Antibody Fv design against a Phytoplasma biotin/lipoyl-containing protein

Target, the biotin/lipoyl-containing protein from Phytoplasma: MVELRFTDIGEGVNEGEITRIFYTEGKEVNEGVDLIEVETDKATVPISSPITGKIIKIFVKEGDKVEVGDLLLTIE

Starting Fv, numbered sequentially along VH and along VL: VH: QVQLVESGGGVVQPGRSLRLSCAASGFTFSNYGMHWIRQSPGKGLEWVAIILFRTNRKYYADSVKGRFTISRDNSKNTLYLQMNSLRAEDTAVYYCAKNTEPIPGDHPRMDVWGQGTTVTVSS VL: DIQMTQSPSTLSTSVGDRVTITCRASQSINDYLAWYQQKPGKAPKLLIYKASTLQSGVPSRFSGSGSGTEFTLTISSLQPDDFATYYCQQLLDSWTFGQGTKLEIK

Computed backbone of the complex, before any changes:
């Protein structure tokens, strides 16, 4: 089981807002597929799957505020 | 220039095994996921397997799961496909292909393919 | 599993024609779609990824469009070098190919 977290994108950005969640729990996705989009003061940042696998649980909703280190979803 | 060269194909009877190799050059082999794809007159192009580079996780098409094993040796820049319990429907040209680097916002794709090696499974 | 269906299976055409090949997915793949060209005895060659982005070195007469479930590959003015088989591929999950479209000389 692999955890996907909001990570430091550089440039001093520590927080953002979830603007899009592309798929639902149970969806199979390949490594590199964009799963979540986060809007920050600097840019809109896609966060992609680190593995090929199934989305198991999503812990956030569109509109949520997030900080670096926050758990977004799990993939297996 | 990126180059992939497959070898190890041949004619074998059903139930036998073959091991395919894919020699890579012109890129840092250990930084990329690698695929096997096969092509037959009856089925066209069929994805077979991938090995991811960070985790070495392996994924297979249902048609080969439990019979084929993908592996890599980064010190030799070589990808392998061990094919056990071969069947007539495994007859195909087998290609290896390089996956692109998994950069967020950039789409995964098979950007470089080898020229293929032929496997024939017949009585 | 996401199924990819191409049409037509075979297309007879002439040099200079505008050619359109379609690819349909059984469920949405957003823009995780690639197009390949394959000539007899050769490996497939990547032409287009992200539905519409040309791979480096591909002539500008090739273009791709679509998203979701319906996609097209267009050759604006067919050249002799373009007679080949064309495949689409979805890359959202499990890397499924279409069955191919053979482009033949009329």
């Amino acid at each position: 089981m692999v955890e996907l977290r909001f990570t430091d994108i550089g440039e001093g950005v520590n927080e953002g807002e979830i603007t899009r969640i592309f798929y639902t729990e149970g969806k199979e996705v390949n490594e590199g597929v964009d799963l979540i989009e986060v809007e920050t003061d600097k840019a809109t940042v896609p966060i992609s799957s680190p593995i090929t696998g199934k989305i198991i649980k999503i812990f956030v909703k569109e509109g949520d505020k997030v900080e670096v280190g926050d758990l977004l979803l799990t993939i297996e | 220039q990126v180059q992939l060269v497959e070898s190890g194909g041949g004619v074998v009877q059903p139930g036998r095994s073959l091991r395919l190799s894919c020699a890579a050059s012109g890129f840092t082999f250990s930084n990329y996921g690698m695929h096997w794809i096969r092509q037959s007159p009856g089925k066209g192009l069929e994805w077979v397997a991938i090995i991811l580079f960070r985790t070495n996780r392996k994924y297979y098409a249902d048609s080969v799961k439990g019979r084929f094993t993908i592996s890599r040796d980064n010190s030799k820049n070589t990808l392998y496909l061990q094919m056990n319990s071969l069947r007539a429907e495994d007859t195909a040209v087998y290609y290896c292909a390089k996956n692109t680097e998994p950069i967020p916002g950039d789409h995964p794709r098979m950007d470089v393919w080898g020229q293929g090696t032929t496997v024939t499974v017949s009585s | 599993d996401i199924q990819m269906t191409q049409s037509p299976s075979t297309l007879s055409t002439s040099v200079g024609d505008r050619v359109t090949i379609t690819c349909r997915a059984s469920q949405s793949i957003n823009d995780y779609l690639a197009w390949y060209q394959q000539k007899p005895g050769k490996a497939p060659k990547l032409l287009i990824y992200k539905a519409s982005t040309l791979q480096s070195g591909v002539p500008s007469r090739f273009s791709g469009s679509g998203s979701g479930t319906e996609f097209t590959l267009t050759i604006s003015s067919l050249q002799p070098d373009d007679f080949a088989t064309y495949y689409c591929q979805q890359l959202l999950d499990s890397w499924t190919f279409g069955q191919g479209t053979k482009l033949e000389i009329k």

All structures and binding effects described here were computed, and none should be taken as an experimental result.

1. VL Y32R made the Fv a much poorer predicted binder than the starting design, the incumbent. In CDR-L1, VL Tyr32 had rested against target Val33 and hydrogen-bonded to the backbone of target Asp34. Arginine exchanged that rigid ring for a flexible, charged chain, and the variant could not be placed reliably on the target.

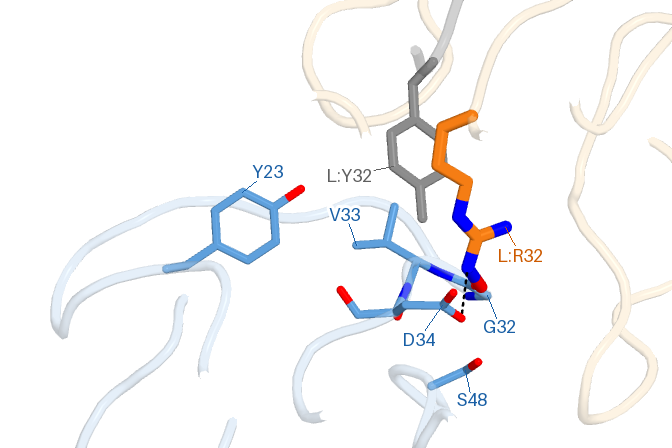
VL Y32R near target Tyr23, Val33 and Asp34, with the old side chain gray, the new one orange and target residues blue. Dashes in these pictures mark polar contacts in a single prediction; only those that persist from model to model count as bonds in the text.

2. VH Y59F+G105D was far less likely to bind, by the model. VH Tyr59 in CDR-H2 had lain against target Thr52 and hydrogen-bonded to its backbone, while the VH Gly105 backbone in CDR-H3 had bonded to target Asp34. No dependable pose emerged. Losing the hydroxyl or bringing an acid near Asp34 could each have been responsible.

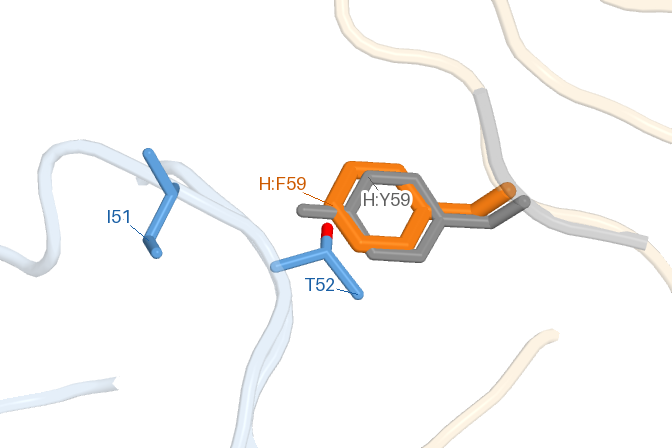
VH Y59F beside target Ile51 and Thr52, with the variant laid onto the earlier pose.

3. VH P108R + VL Y32R was also a much poorer predicted binder. The edits removed the CDR-H3 proline that touched target Gly32 and the tyrosine serving target Val33 and Asp34, leaving the pose uncertain. Since VL Y32R had done comparable damage alone, this said little about VH position 108.

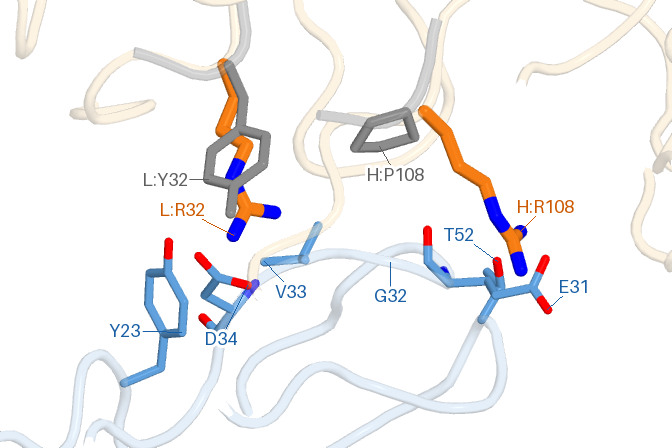
VH P108R + VL Y32R around target Glu31, Gly32, Val33 and Asp34, overlaid on the earlier pose.

4. VL D93S was a better predicted binder and became the incumbent. In CDR-L3, VL Asp93 had formed a salt bridge with target Lys27 while lying against target Glu28. Serine gave up the bridge and hydrogen-bonded to the Glu28 backbone. That bond, together with the removal of one acid from beside another, probably outweighed the lost charge pair.

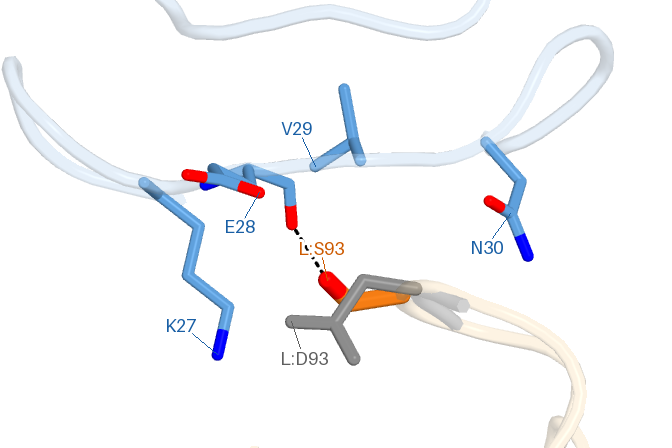
VL D93S alongside target Lys27, Glu28, Val29 and Asn30.

5. With VL Y32Q+S93K, the Fv was much less likely to bind, by the model. The edits replaced both the ring against target Val33 and the serine bonded to the target Glu28 backbone. The resulting pose was too uncertain to interpret, and the loss could not be divided between them.

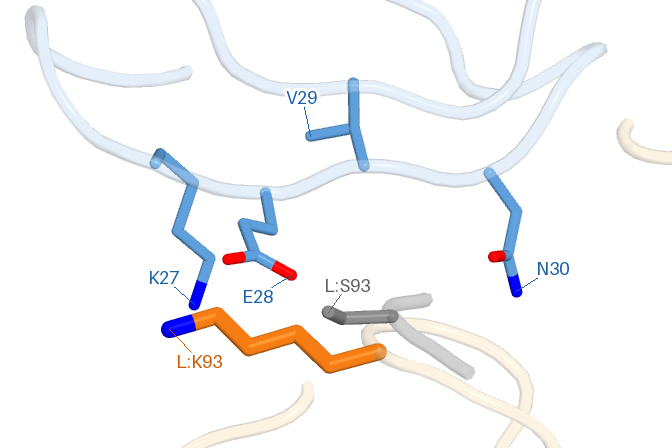
VL S93K near target Lys27, Glu28 and Asn30, superimposed on the earlier pose.

6. VH P108R alone was about as likely to bind as the incumbent, by the model, and was not kept. Arginine preserved the contact with target Gly32 and added a salt bridge to target Glu31. Elsewhere in CDR-H3, however, VH Pro102 left Glu31, VH Pro104 left target Pro46, and VH Gly105 lost its bond to target Asp34. The gain and losses apparently cancelled.

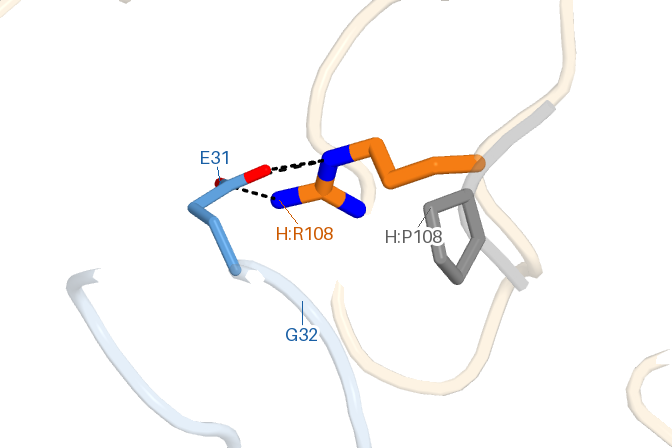
VH P108R with target Glu31 and Gly32.

7. VL Y32R, now on the incumbent carrying VL Ser93, was again a far poorer predicted binder. Without the tyrosine that met target Val33 and the Asp34 backbone, no credible pose was found. The improvement in CDR-L3 had not made that residue dispensable.

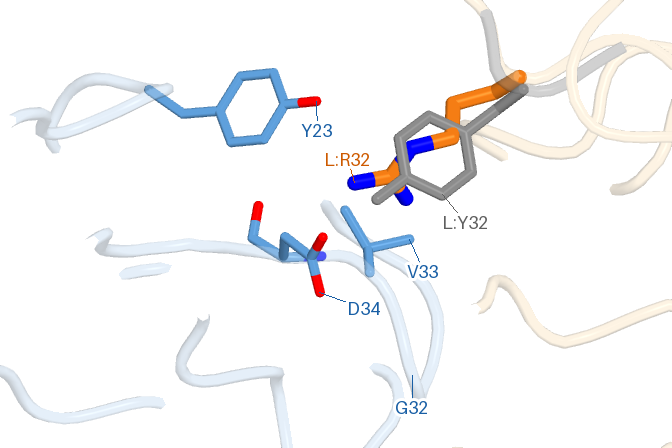
VL Y32R near target Val33 and Asp34, shown on the earlier design's pose.

8. VL S94G was more likely to bind, by the model, and joined VL D93S in the new incumbent. This CDR-L3 position hydrogen-bonded to target Asn30 through its backbone both before and after the edit. The serine side chain was therefore unnecessary for that bond, but the contacts did not explain the improvement.

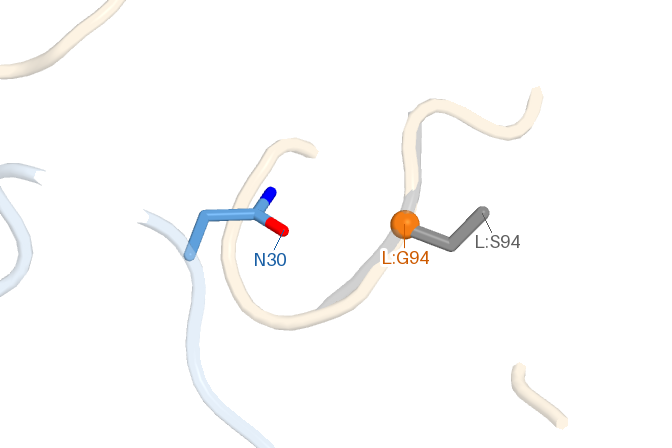
VL S94G next to target Asn30.

9. VH P108R on this updated background was neither a better nor a poorer predicted binder, and the incumbent stood. The proline had only grazed target Glu31 and Gly32, whereas arginine formed a salt bridge with the first and sat against the second. Once more, the hold of VH Pro102, Pro104 and Gly105 on the target was lost, suggesting that the loop could not readily supply both sets of interactions.

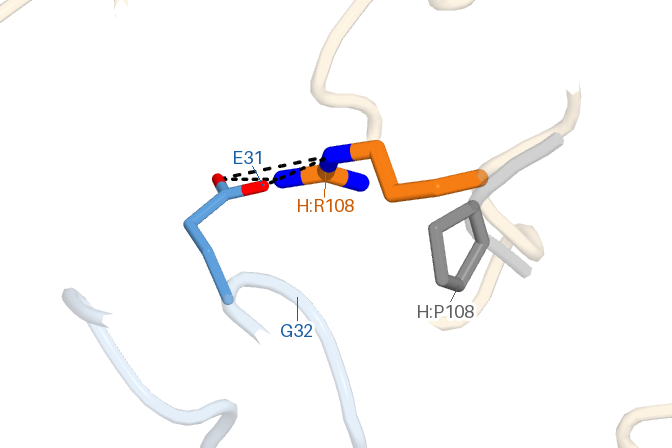
VH P108R beside target Glu31 and Gly32.

10. VL L92W gave a much poorer predicted binder. In CDR-L3, VL Leu92 had nestled against target Tyr23 and Val33, with a main-chain hydrogen bond to the target Asn30 backbone. The tryptophan variant had no trustworthy pose. Its double ring may have been too large for this hydrophobic site.

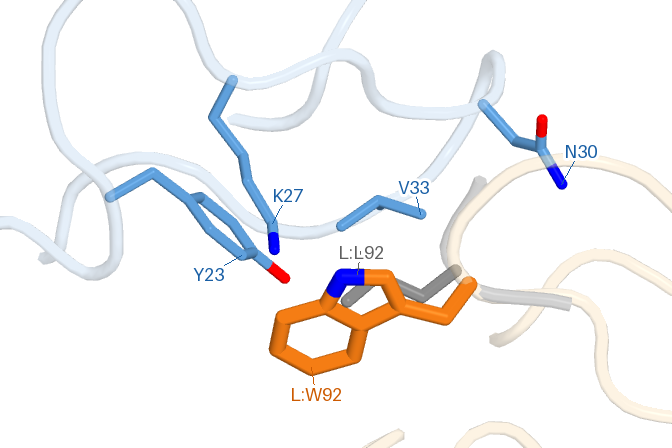
VL L92W among target Tyr23, Lys27, Asn30 and Val33.

11. VH G105R was less likely to bind, by the model. Arginine reached target Ser48, but the backbone bond to target Asp34 disappeared, as did the contacts of VH Pro102 with target Glu31 and VH Pro104 with target Pro46. A long side chain seemingly disturbed CDR-H3 here, with no salt bridge to compensate.

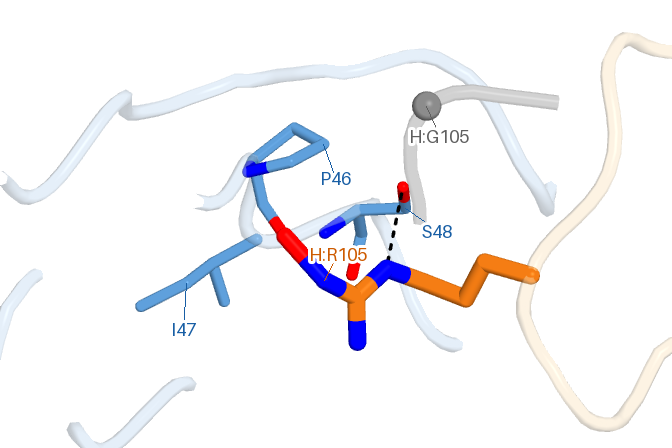
VH G105R near target Pro46, Ile47 and Ser48, with the old binder laid onto the new pose.

12. VH L52A + VL Y32R was a far poorer predicted binder. In CDR-H2, alanine only brushed target Glu31, where leucine had made firm contact. VL Arg32 stayed against target Val33 and replaced the bond to the Asp34 backbone with a salt bridge to that residue. The pose shifted, separating VH Pro102 from Glu31 and VL Trp95 from target Thr52. The charge pair did not rescue the variant, and the cost of VH L52A itself remained unknown.

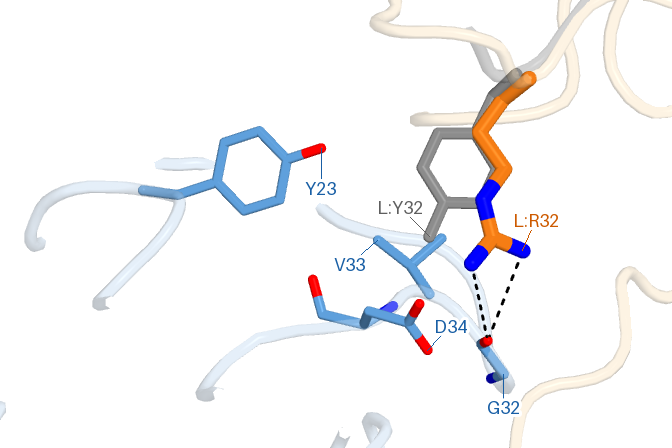
VL Y32R with target Tyr23, Gly32, Val33 and Asp34.

13. VL L92S left the Fv less likely to bind, by the model. Serine retained the main-chain bond to target Asn30 but no longer reached target Tyr23 or Val33. Although VH Pro108 settled closer to target Gly32, that evidently did not repay the loss of nonpolar contact.

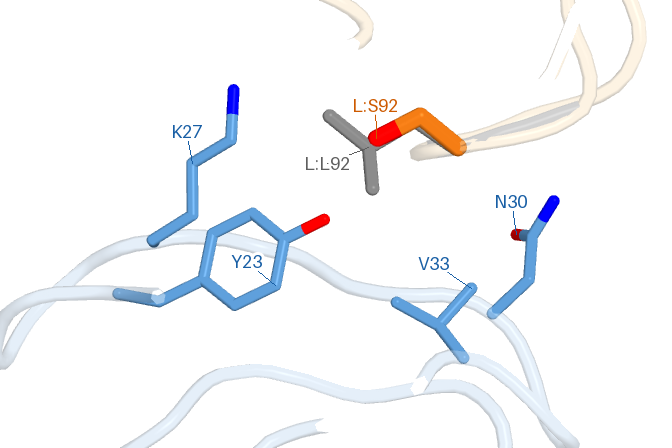
VL L92S facing target Tyr23, Asn30 and Val33.

14. VL S93K alone was a much poorer predicted binder. Lysine remained against target Glu28 and formed a salt bridge with it, but serine's bond to the Glu28 backbone was gone, and VL Gln27 lost its hydrogen bond to target Lys27. Both charged residues tried here had made salt bridges and trailed serine, which suggested that a short neutral side chain bonding to the backbone suited the site better.

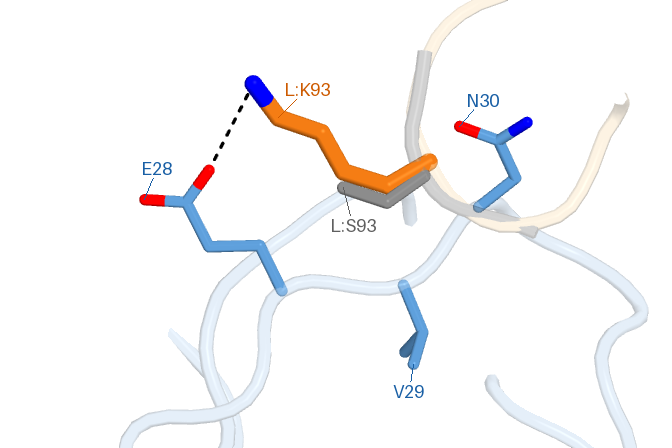
VL S93K beside target Glu28, Val29 and Asn30.

15. VL W95Y was an equally good predicted binder, near enough, and was not carried forward. Tryptophan in CDR-L3 had spanned target Asn30 and Thr52, while the smaller tyrosine met only Asn30. Its reach to Thr52 thus appeared to contribute little.

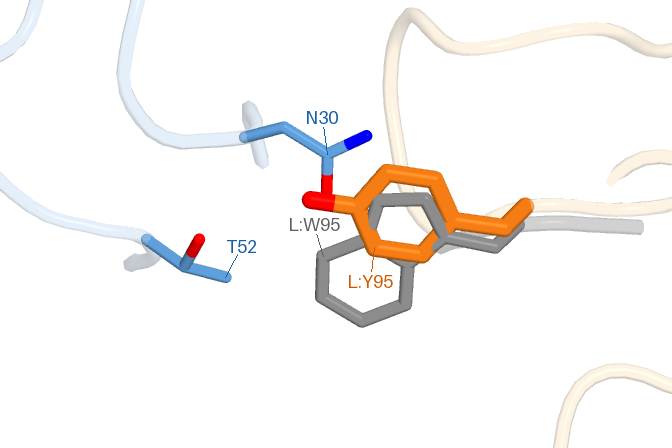
VL W95Y with target Asn30 and Thr52.

16. VH P102V + VL L92F was a better predicted binder and took over as the incumbent. VH Val102 touched target Glu31 as proline had. VL Phe92 kept leucine's contacts with target Tyr23 and Val33 and its main-chain bond to Asn30, and extended to target Lys27 and Val29. VH Pro108 closed onto target Gly32, while VL Gln27 lost its bond to Lys27. Fuller packing by phenylalanine was a plausible cause, but neither edit was tested alone.

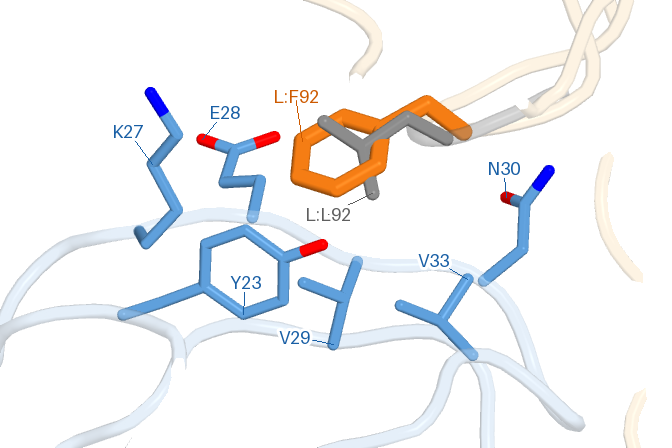
VL L92F among target Tyr23, Lys27, Val29, Asn30 and Val33.

17. VL Y32I was far less likely to bind, by the model. Isoleucine maintained contact with target Val33 but had no polar group to bond to the target Asp34 backbone. Hydrophobic contact alone seemed insufficient, although the loss of the ring and the loss of its hydroxyl could not be separated.

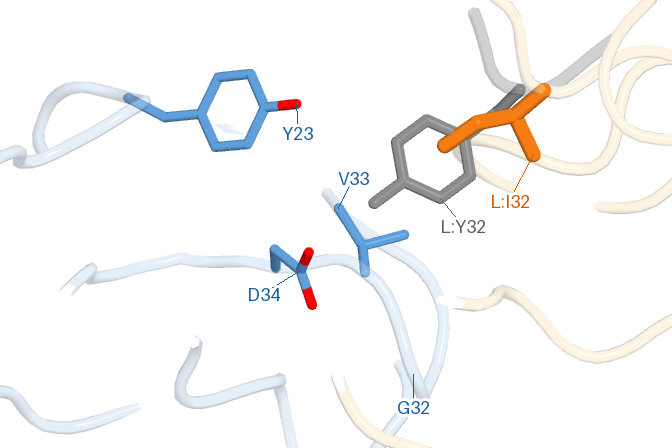
VL Y32I near target Tyr23, Val33 and Asp34.

18. VL G94L was a comparable predicted binder, so the incumbent kept glycine. The backbone bond to target Asn30 survived, though VL Trp95 drew away from target Thr52. Tolerance of leucine argued against small size or glycine's flexibility as the reason for the earlier gain over serine.

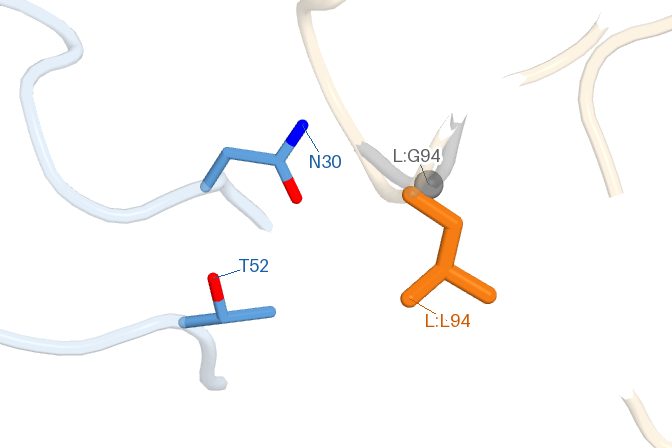
VL G94L beside target Asn30 and Thr52.

The best design overall was variant 16, carrying VH P102V and VL L92F+D93S+S94G. It was a far better predicted binder than the starting Fv, and its interface was modelled with confidence.

Final sequence: VH: QVQLVESGGGVVQPGRSLRLSCAASGFTFSNYGMHWIRQSPGKGLEWVAIILFRTNRKYYADSVKGRFTISRDNSKNTLYLQMNSLRAEDTAVYYCAKNTEVIPGDHPRMDVWGQGTTVTVSS VL: DIQMTQSPSTLSTSVGDRVTITCRASQSINDYLAWYQQKPGKAPKLLIYKASTLQSGVPSRFSGSGSGTEFTLTISSLQPDDFATYYCQQLFSGWTFGQGTKLEIK

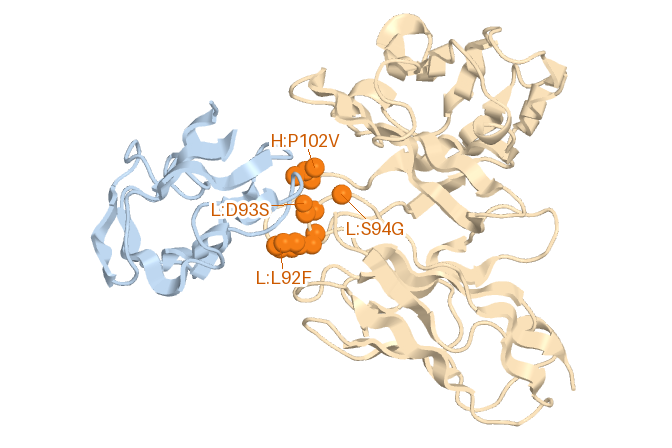
The whole final complex, with the target pale blue, the binder pale orange and side chains that differ from the start as orange spheres.

The predictions favored a binder that followed the target from Lys27 to Asp34, combining nonpolar contact with hydrogen bonds that involved backbone atoms. The clearest preference was for tyrosine at VL 32, meeting target Val33 and the Asp34 backbone together; every variant that replaced it fared much worse. VL 92 was best served by a sizeable hydrophobic residue against target Tyr23 and Val33, either leucine or, alongside VH Val102, phenylalanine. Serine there appeared too small and polar, and tryptophan too bulky. VL 93 favored a short, neutral hydrogen bonder for the target Glu28 backbone.

Target Asn30 was held by the backbones of VL 91, 92 and 94, and there the predictions allowed some freedom: glycine or leucine at VL 94, and tryptophan or tyrosine at VL 95. In VH, they favored keeping Gly105, whose backbone bonded to target Asp34. VH Leu52 and Val102 against target Glu31, Arg57 against Ile51, Tyr59 against Thr52 and Pro104 against Pro46 completed that side, but their individual worth was not established.

Above all, the predictions discouraged adding long basic side chains simply to match the target's acids. Salt bridges to target Glu28, Glu31 and Asp34 all appeared in the models, but each came with lost contacts elsewhere, and none yielded a better predicted binder.